Nanobody edits against a Synechococcales DUF1818 domain-containing protein

The starting design is a nanobody that lays all three CDR loops across the strands and adjoining loops of its target, a DUF1818 domain-containing protein from Synechococcales. All structures and binding effects described here are computed, and none is an experimental observation.

Target: MIHNEGPGWRLQKDPSKQKYSILIGGENWAVELSEKEWDCLCPVVFELIDQYEELQKQLMPEEKIFLEIERSPWWACINGTKENWSLKLILSGEDVEGRGLEVFWPVYTASVIVSAMRTMWDCK

Starting design: QVQLQESGGGLVQAGGSLRLSCAASGSTGRIPFMGWYRQAPGKLRELVAAINMFGRTKYADSVKGRFTISRDNAKNTVYLQMNSLKAEDTAVYYCNARKFVGPSSAEYWGQGTQVTVSS

This is the structural model for those sequences.
Amino acid sequence: MIHNEGPGWRLQKDPSKQKYSILIGGENWAVELSEKEWDCLCPVVFELIDQYEELQKQLMPEEKIFLEIERSPWWACINGTKENWSLKLILSGEDVEGRGLEVFWPVYTASVIVSAMRTMWDCK
Amino acid sequence: QVQLQESGGGLVQAGGSLRLSCAASGSTGRIPFMGWYRQAPGKLRELVAAINMFGRTKYADSVKGRFTISRDNAKNTVYLQMNSLKAEDTAVYYCNARKFVGPSSAEYWGQGTQVTVSS
């Protein structure tokens, strides 16, 4: 079991759970993910951040940036400025009326949870 | 708060075509599900077509092959192309959207647009 948290964020992996072994959370919310959903999420988030970091090299610090990636079952976006950005995730299954969720980490918290995703259990 | 505005309804002869549009406002992200329902007088509201944000679609059996749902994700707009219209397609057509809030969902409806198919 891996658990890490801070102000306004939480990540947990519980291998003893068969369906929804991953938990992600914010200040007043938490949602569960399957390992497959998590494995699809990590590349999307990391690619989005890499694109954001490349773009910010070309921009003034106060310029607003909106970047998004759509890769089923996820949609993710970053919104903000060079140093102050938020992260939103939408999970939607293949069924038109299937499982889903929408979650958001505000500025300050978004960068911390992404850093935790990169380092906590070697998510690639 | 999502608001939905339909357009494109009207009077058309049987065998004709109409294209409905529904624009969503008040959302800063993608809307996972958009669709069209219809309700004829004295009948229950029924699903006509739905589309998710990845382009997967679902149709009522009564409209398969005649109606096509599509969406423009950049504009948060959904369209319904209705071909080979029949008298039984006469109804008020309602735009529907479903958005997630955490693991829960919220559902939004337009005011409806009348489609009347005359013989």
């Amino acid at each position: 079991m891996i658990h890490n948290e801070g102000p306004g964020w939480r990540l947990q992996k519980d291998p003893s759970k068969q369906k929804y072994s991953i938990l992600i959370g914010g200040e007043n919310w938490a949602v569960e993910l399957s390992e497959k959903e998590w494995d699809c999420l990590c590349p999307v988030v990391f690619e989005l951040i890499d694109q954001y970091e490349e773009l910010q090299k070309q921009l003034m610090p106060e310029e607003k940036i909106f970047l998004e990636i759509e890769r089923s079952p996820w949609w993710a976006c970053i919104n903000g400025t060079k140093e102050n950005w938020s992260l939103k995730l939408i999970l939607s299954g293949e069924d038109v009326e299937g499982r889903g969720l929408e979650v958001f980490w505000p500025v300050y918290t978004a960068s911390v949870i992404v850093s935790a995703m990169r380092t906590m259990w070697d998510c690639k | 708060q999502v608001q939905l505005q339909e357009s494109g309804g009207g009077l058309v002869q049987a065998g004709g075509s109409l294209r409905l549009s529904c624009a969503a406002s008040g959302s800063t992200g993608r809307i996972p599900f958009m669709g069209w329902y219809r309700q004829a007088p004295g009948k229950l509201r029924e699903l006509v077509a739905a589309i998710n944000m990845f382009g997967r679609t679902k149709y009522a059996d009564s409209v398969k092959g005649r109606f096509t749902i599509s969406r423009d994700n950049a504009k948060n707009t959904v369209y319904l192309q209705m071909n080979s219209l029949k008298a039984e397609d006469t109804a008020v057509y309602y735009c529907n959207a479903r958005k997630f809030v955490g693991p829960s969902s919220a559902e939004y409806w337009g005011q409806g647009t009348q489609v009347t198919v005359s013989s």

Numbering is sequential along each chain and follows no antibody scheme. In CDR1, T28 hydrogen bonds to target K88, while R30 lies against target W75 and forms salt bridges with target E68 and E70. Binder F33 rests on target V96 and E97. In CDR2, M53 covers target W75 and I90, F54 sits by the target's S72–P73 loop, R56 pairs with target E94, and K58 touches target V96. In CDR3, K99 pairs with target E102, F100 lies along target G100–E102, G102 makes a backbone-to-backbone hydrogen bond with target E102, and P103 meets target V31. Each mutant is compared with the parent sequence, the best design so far.

Mutant 1. With T28N and G102R, predicted binding is greatly reduced. Binder N28 still reaches target K88, through its own backbone. R102 meets target W29, but a side-chain hydrogen bond replaces glycine's backbone pairing with target E102, and binder P103 leaves target V31. A long side chain may displace CDR3 from this strand.

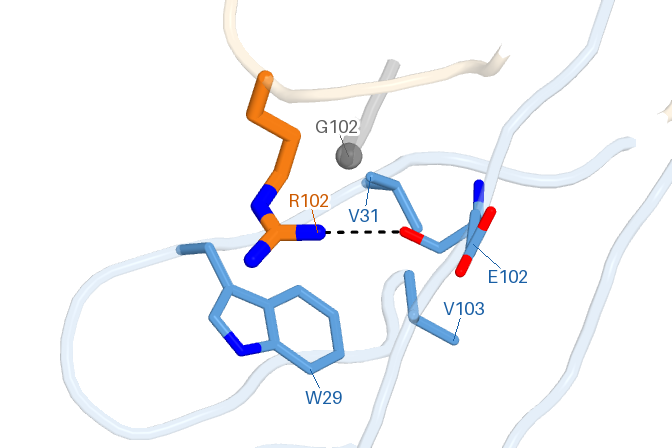
G102R near target W29, V31 and E102, with the old residue gray, the new one orange and target residues blue. Only one of the repeated predictions is pictured each time, with dashes for its possible hydrogen bonds; the description keeps to bonds found in a majority of the models.

Mutant 2. The pair I51L and G102Y ranks far worse. Either residue at binder position 51 only grazes target V96. Y102 lies against target W29 and V31, but the backbone bond to target E102 disappears, as does binder P103's contact with target V31. New contacts elsewhere, including a salt bridge from binder R98 to target E97, apparently cannot compensate.

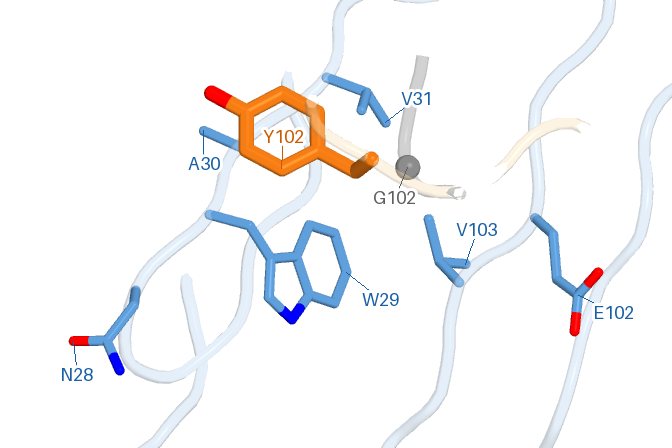
G102Y beside target W29, V31, E102 and V103.

Mutant 3. Combining P32V, F33V and N52R greatly improves predicted binding. Where N52 only skims the target's G93–V96 stretch, R52 hydrogen bonds to the backbone of target G93, G98 and R99. Arginine's spread of donors suits a loop with exposed carbonyls. V32 settles against target S92, V33 gives up phenylalanine's contacts, and framework N73 gains a hydrogen bond to target E70. No edit is tested alone, and all three enter the parent sequence.

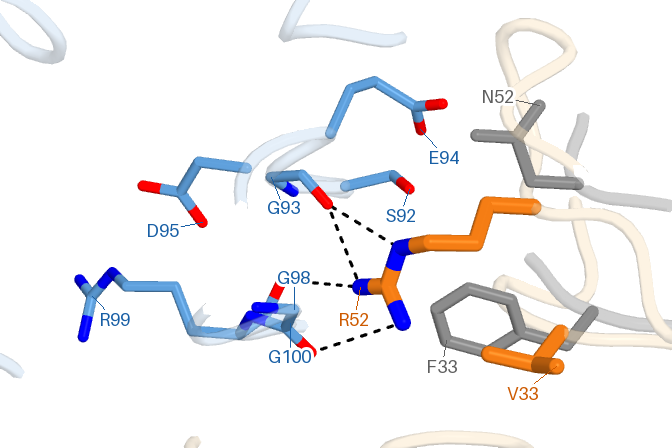
N52R and F33V with target G93, E94, G98 and R99.

Mutant 4. R30S with F100L is predicted to destabilize the complex severely. The mutant cannot be placed reliably on the target, so its contacts are unknown. Serine lacks the charge and reach that R30 brings to target E68 and E70, and leucine lacks the flat ring that F100 lays over target G100 and L101.

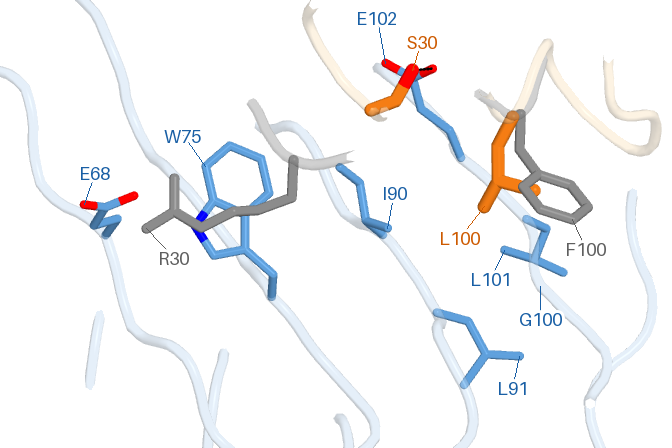
R30S and F100L with target E68, W75, G100 and L101.

Mutant 5. Carrying M53K and G102L, this mutant underperforms badly in silico. Its binding position is unresolved. Lysine would put a charge where methionine covers the nonpolar target W75 and I90, and leucine adds bulk where glycine meets the backbone of target E102. Either could be responsible.

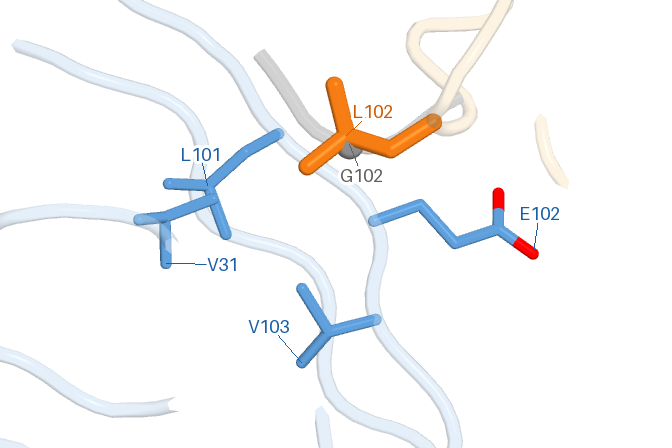
G102L with target V31, L101, E102 and V103.

Mutant 6. After T28R and M53S, predicted binding is much reduced. No dependable arrangement of the complex emerges. Arginine would bring positive charge toward target K88, which bonds to the backbone of binder T28, and serine is probably too small and polar to cover target W75 and I90.

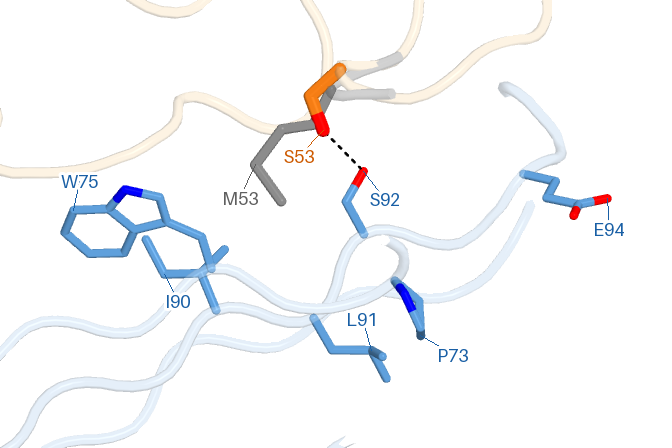
M53S with target W75, I90 and S92.

Mutant 7. R52I plus M53E ranks far worse than the parent sequence. The modelled placement is too uncertain to assign contacts. Isoleucine cannot reproduce arginine's hydrogen bonds to the target loop, and burying glutamate against target W75 and I90 would be expected to cost energy.

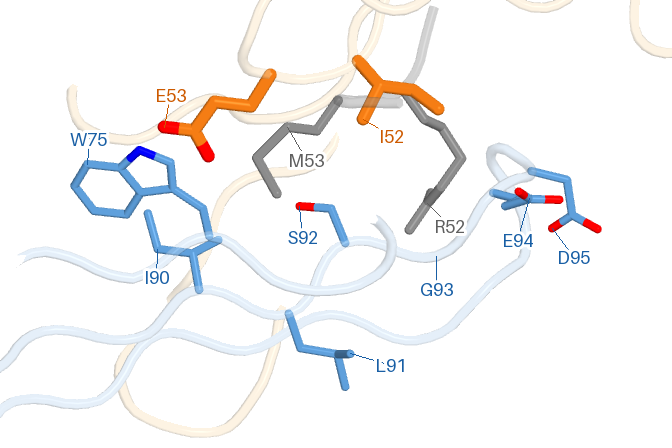
R52I and M53E with target W75, I90, S92 and G93.

Mutant 8. Together, T28D and K99R are predicted to stabilize the complex. D28 replaces a backbone hydrogen bond to target K88 with a salt bridge. Binder R99 keeps the salt bridge to target E102 and also lies against it, while binder F100 and G55 gain backbone hydrogen bonds to target E102 and E94, respectively. The new arginine sits near target K88, a repulsion the aspartate may soften. Both edits join the parent sequence.

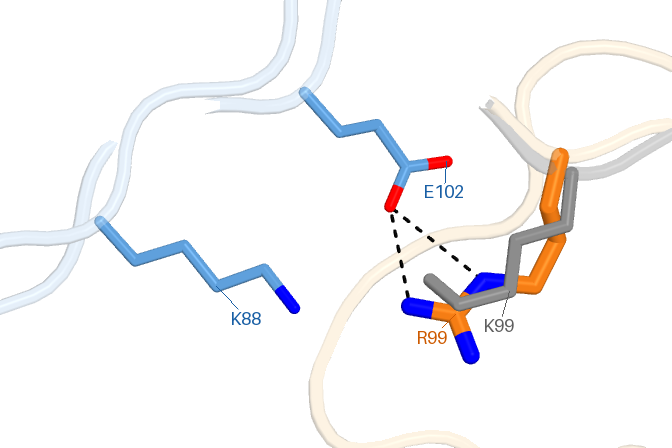
K99R beside target K88 and E102.

Mutant 9. G29D, R56I and F100Y leave predicted binding essentially unchanged. D29 takes over the salt bridge to target K88 from binder D28 and touches target W75 and I90, but approaches the like-charged target E102. I56 trades target E94 for V96, and Y100 keeps phenylalanine's contacts. Gains and losses seem to cancel, and the parent sequence stays.

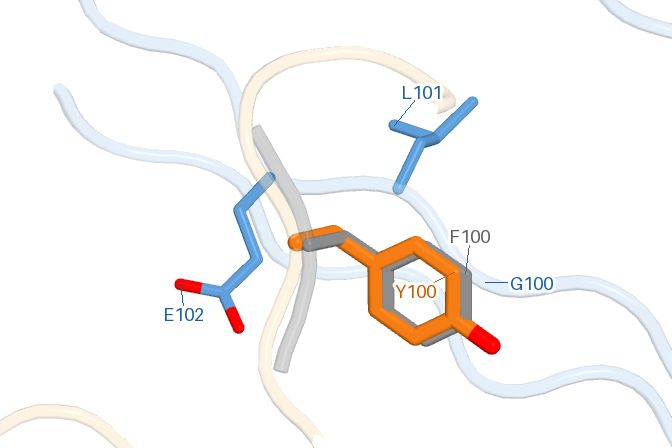
F100Y alongside target G100, L101 and E102.

Mutant 10. The mutant with D28G, G55S and R56K underperforms in silico. G28 holds target K88 by a backbone hydrogen bond in place of the salt bridge. S55 and K56 lose their predecessors' hydrogen bonds to target E94, and binder F54 also releases that residue. Extra bonds from binder R52 to the target loop appear insufficient to make up the difference.

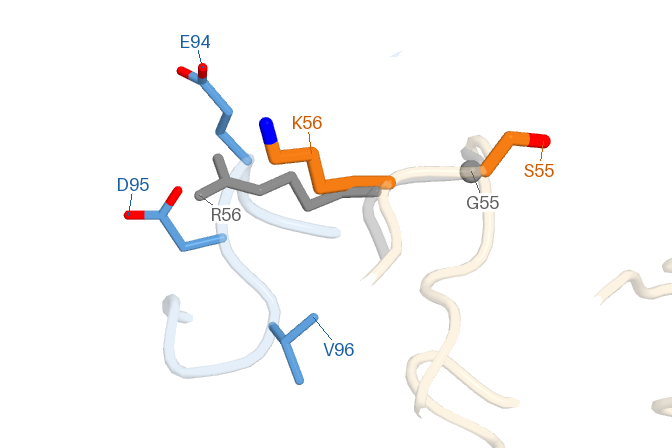
R56K and G55S near target E94, D95 and V96.

Mutant 11. With V32P, R56K and P103A, the design ranks worse. P32 draws back from target S92, and A103 only brushes target V31. K56 still touches target E94, but binder positions 55 and 56 no longer hydrogen bond to it. Contacts loosen in every CDR, so the cost may be shared.

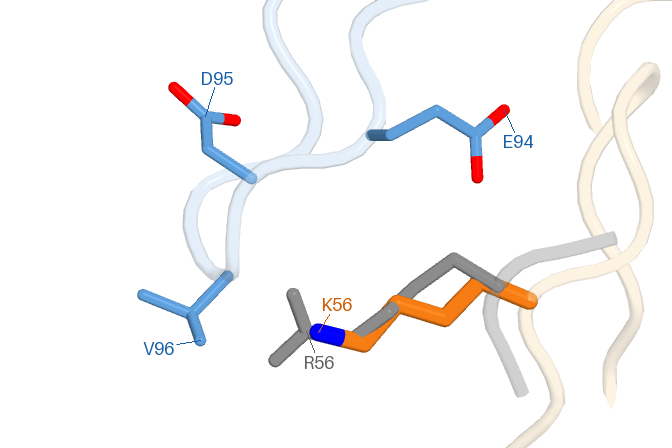
R56K near target E94, D95 and V96.

Mutant 12. R30K, V32Q and G102R sharply reduce predicted binding. K30 keeps target E68 and W75 but loses E70. Q32 shifts from target S92 to I90 and the L101 backbone, while binder M53 leaves target I90. R102 reaches target W29, V31 and V103 and this time retains the backbone pairing with target E102, so that bond alone does not ensure a favorable prediction.

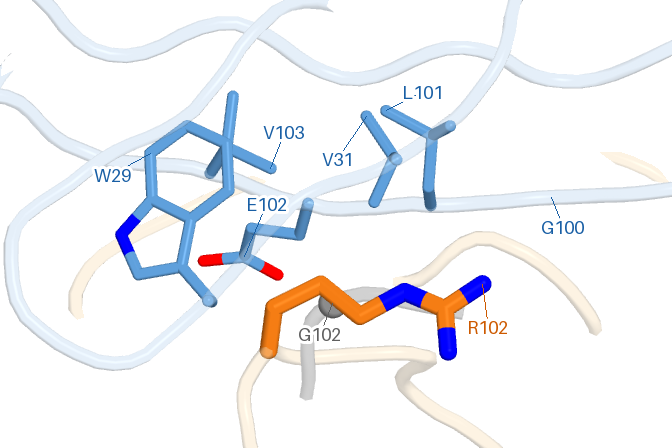
G102R among target W29, V31, E102 and V103.

Mutant 13. The set V32A, R52K and F100Y is predicted to destabilize the complex strongly. A32 scarcely reaches target S92. K52 bonds to target G93 and touches E94 but misses G98 and R99 in that loop, suggesting that positive charge cannot replace arginine's broad head group. Y100 loses its backbone bond to target E102, although tyrosine keeps it in mutant 9.

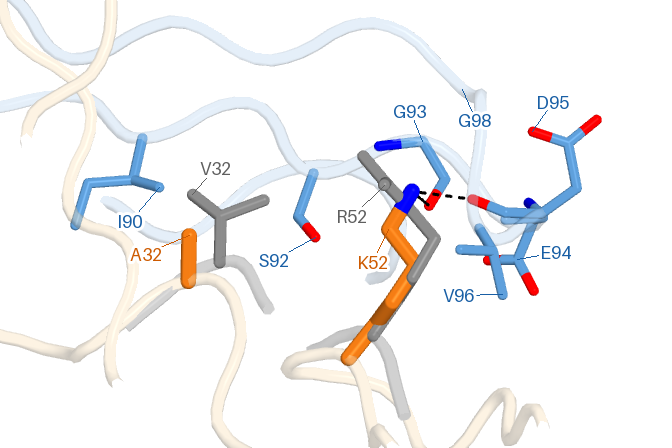
R52K and V32A with target S92, G93, E94 and G98.

Mutant 14. M53Y and G55S yield a design that ranks far worse. Y53 keeps target W75 but exchanges target I90 and S92 for a hydrogen bond to target E70, which loses its salt bridge to binder R30. The tyrosine may compete for that glutamate. As in mutant 10, binder S55 and F54 lose hold of target E94.

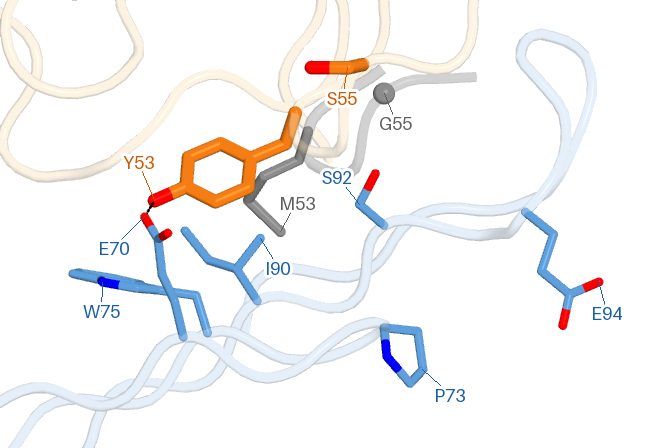
M53Y and G55S with target E70, W75, I90 and E94.

Mutant 15. With R52F, F54Y and G55L, the nanobody underperforms by a wide margin in silico. F52 rests on target E94–V96 but cannot make arginine's hydrogen bonds. Y54 bonds to the backbone of target P73 and S92, while L55 leaves target E94. The salt bridges from binder D28 to target K88 and binder R30 to target E70 also break, suggesting a disturbance beyond CDR2.

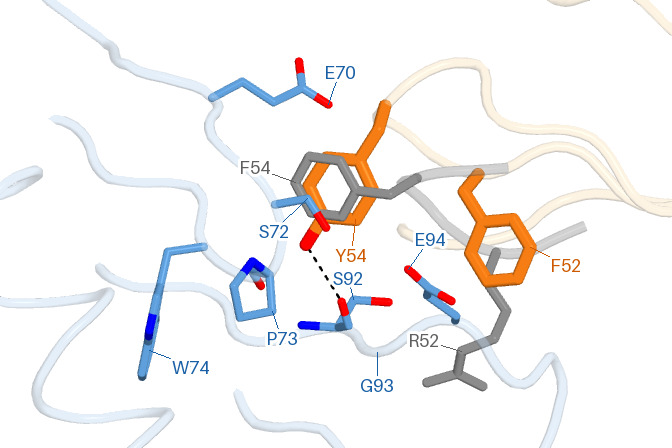
F54Y and R52F with target P73, S92, G93 and E94.

Mutant 16. For M53L, R56A and S105G, predicted binding is reduced. The shorter, branched L53 keeps target S92 but not W75 or I90. A56 hardly reaches the target loop, and binder positions 54–56 all lose their hydrogen bonds to target E94. Binder position 105 makes no lasting contact before or after, so contacts cannot explain any effect it has.

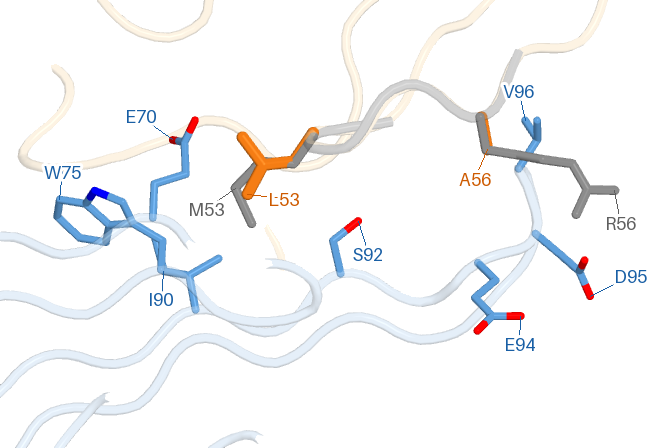
M53L and R56A with target W75, I90, S92 and E94.

Mutant 17. V32I, G55P and P103R are predicted to destabilize the complex greatly. I32 extends valine's contact with target S92 to target I90, G100 and E102. However, P55 has no backbone NH to donate, and the backbone bonds from binder positions 54–56 to target E94 vanish. R103 leaves target V31 and approaches target R99, a likely repulsion.

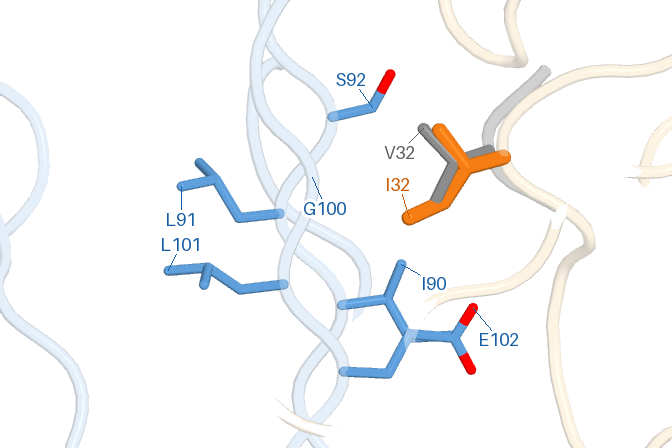
V32I among target I90, S92, G100 and E102.

The best design overall is mutant 8, which carries T28D, P32V, F33V, N52R and K99R. It ranks far better than the starting design, and its interface is predicted with confidence.

Final design: QVQLQESGGGLVQAGGSLRLSCAASGSDGRIVVMGWYRQAPGKLRELVAAIRMFGRTKYADSVKGRFTISRDNAKNTVYLQMNSLKAEDTAVYYCNARRFVGPSSAEYWGQGTQVTVSS

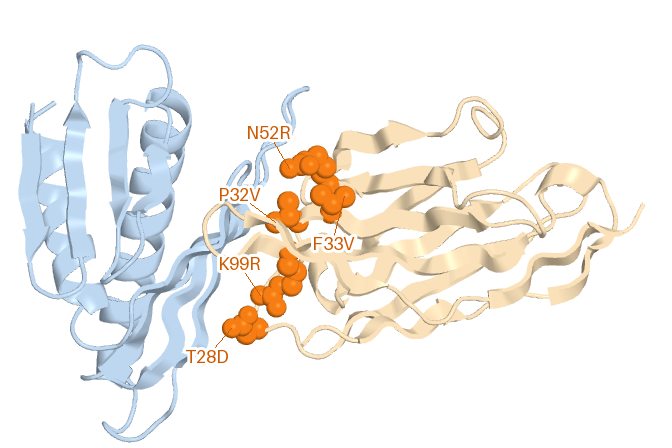
The final complex, with the target pale blue, the binder pale orange and side chains that differ from the start as orange spheres.

The predictions favor a binder that grips the target's G93–R99 loop while covering the neighboring strands, though each preference is inferred from edits made in groups. In CDR2, they favor arginine at 52 for the loop's backbone, flexible nonpolar methionine at 53 for target W75 and I90, phenylalanine at 54 by target P73, and glycine at 55 next to target E94. Binder R56 also holds target E94, but mutant 9 suggests that this contact can be traded for others.

In CDR1, the favored pattern is an acid at 28 facing target K88, arginine at 30 spanning target E68 and E70, and compact valine at 32 against target S92. In CDR3, it is arginine at 99 for target E102, an aromatic ring at 100, and glycine and proline at 102 and 103 lying close to the target strands. The predictions argue against bulk at binder positions 55 and 102, charged or small polar residues at 53, positive charge near target R99, and replacing binder R52, even with lysine.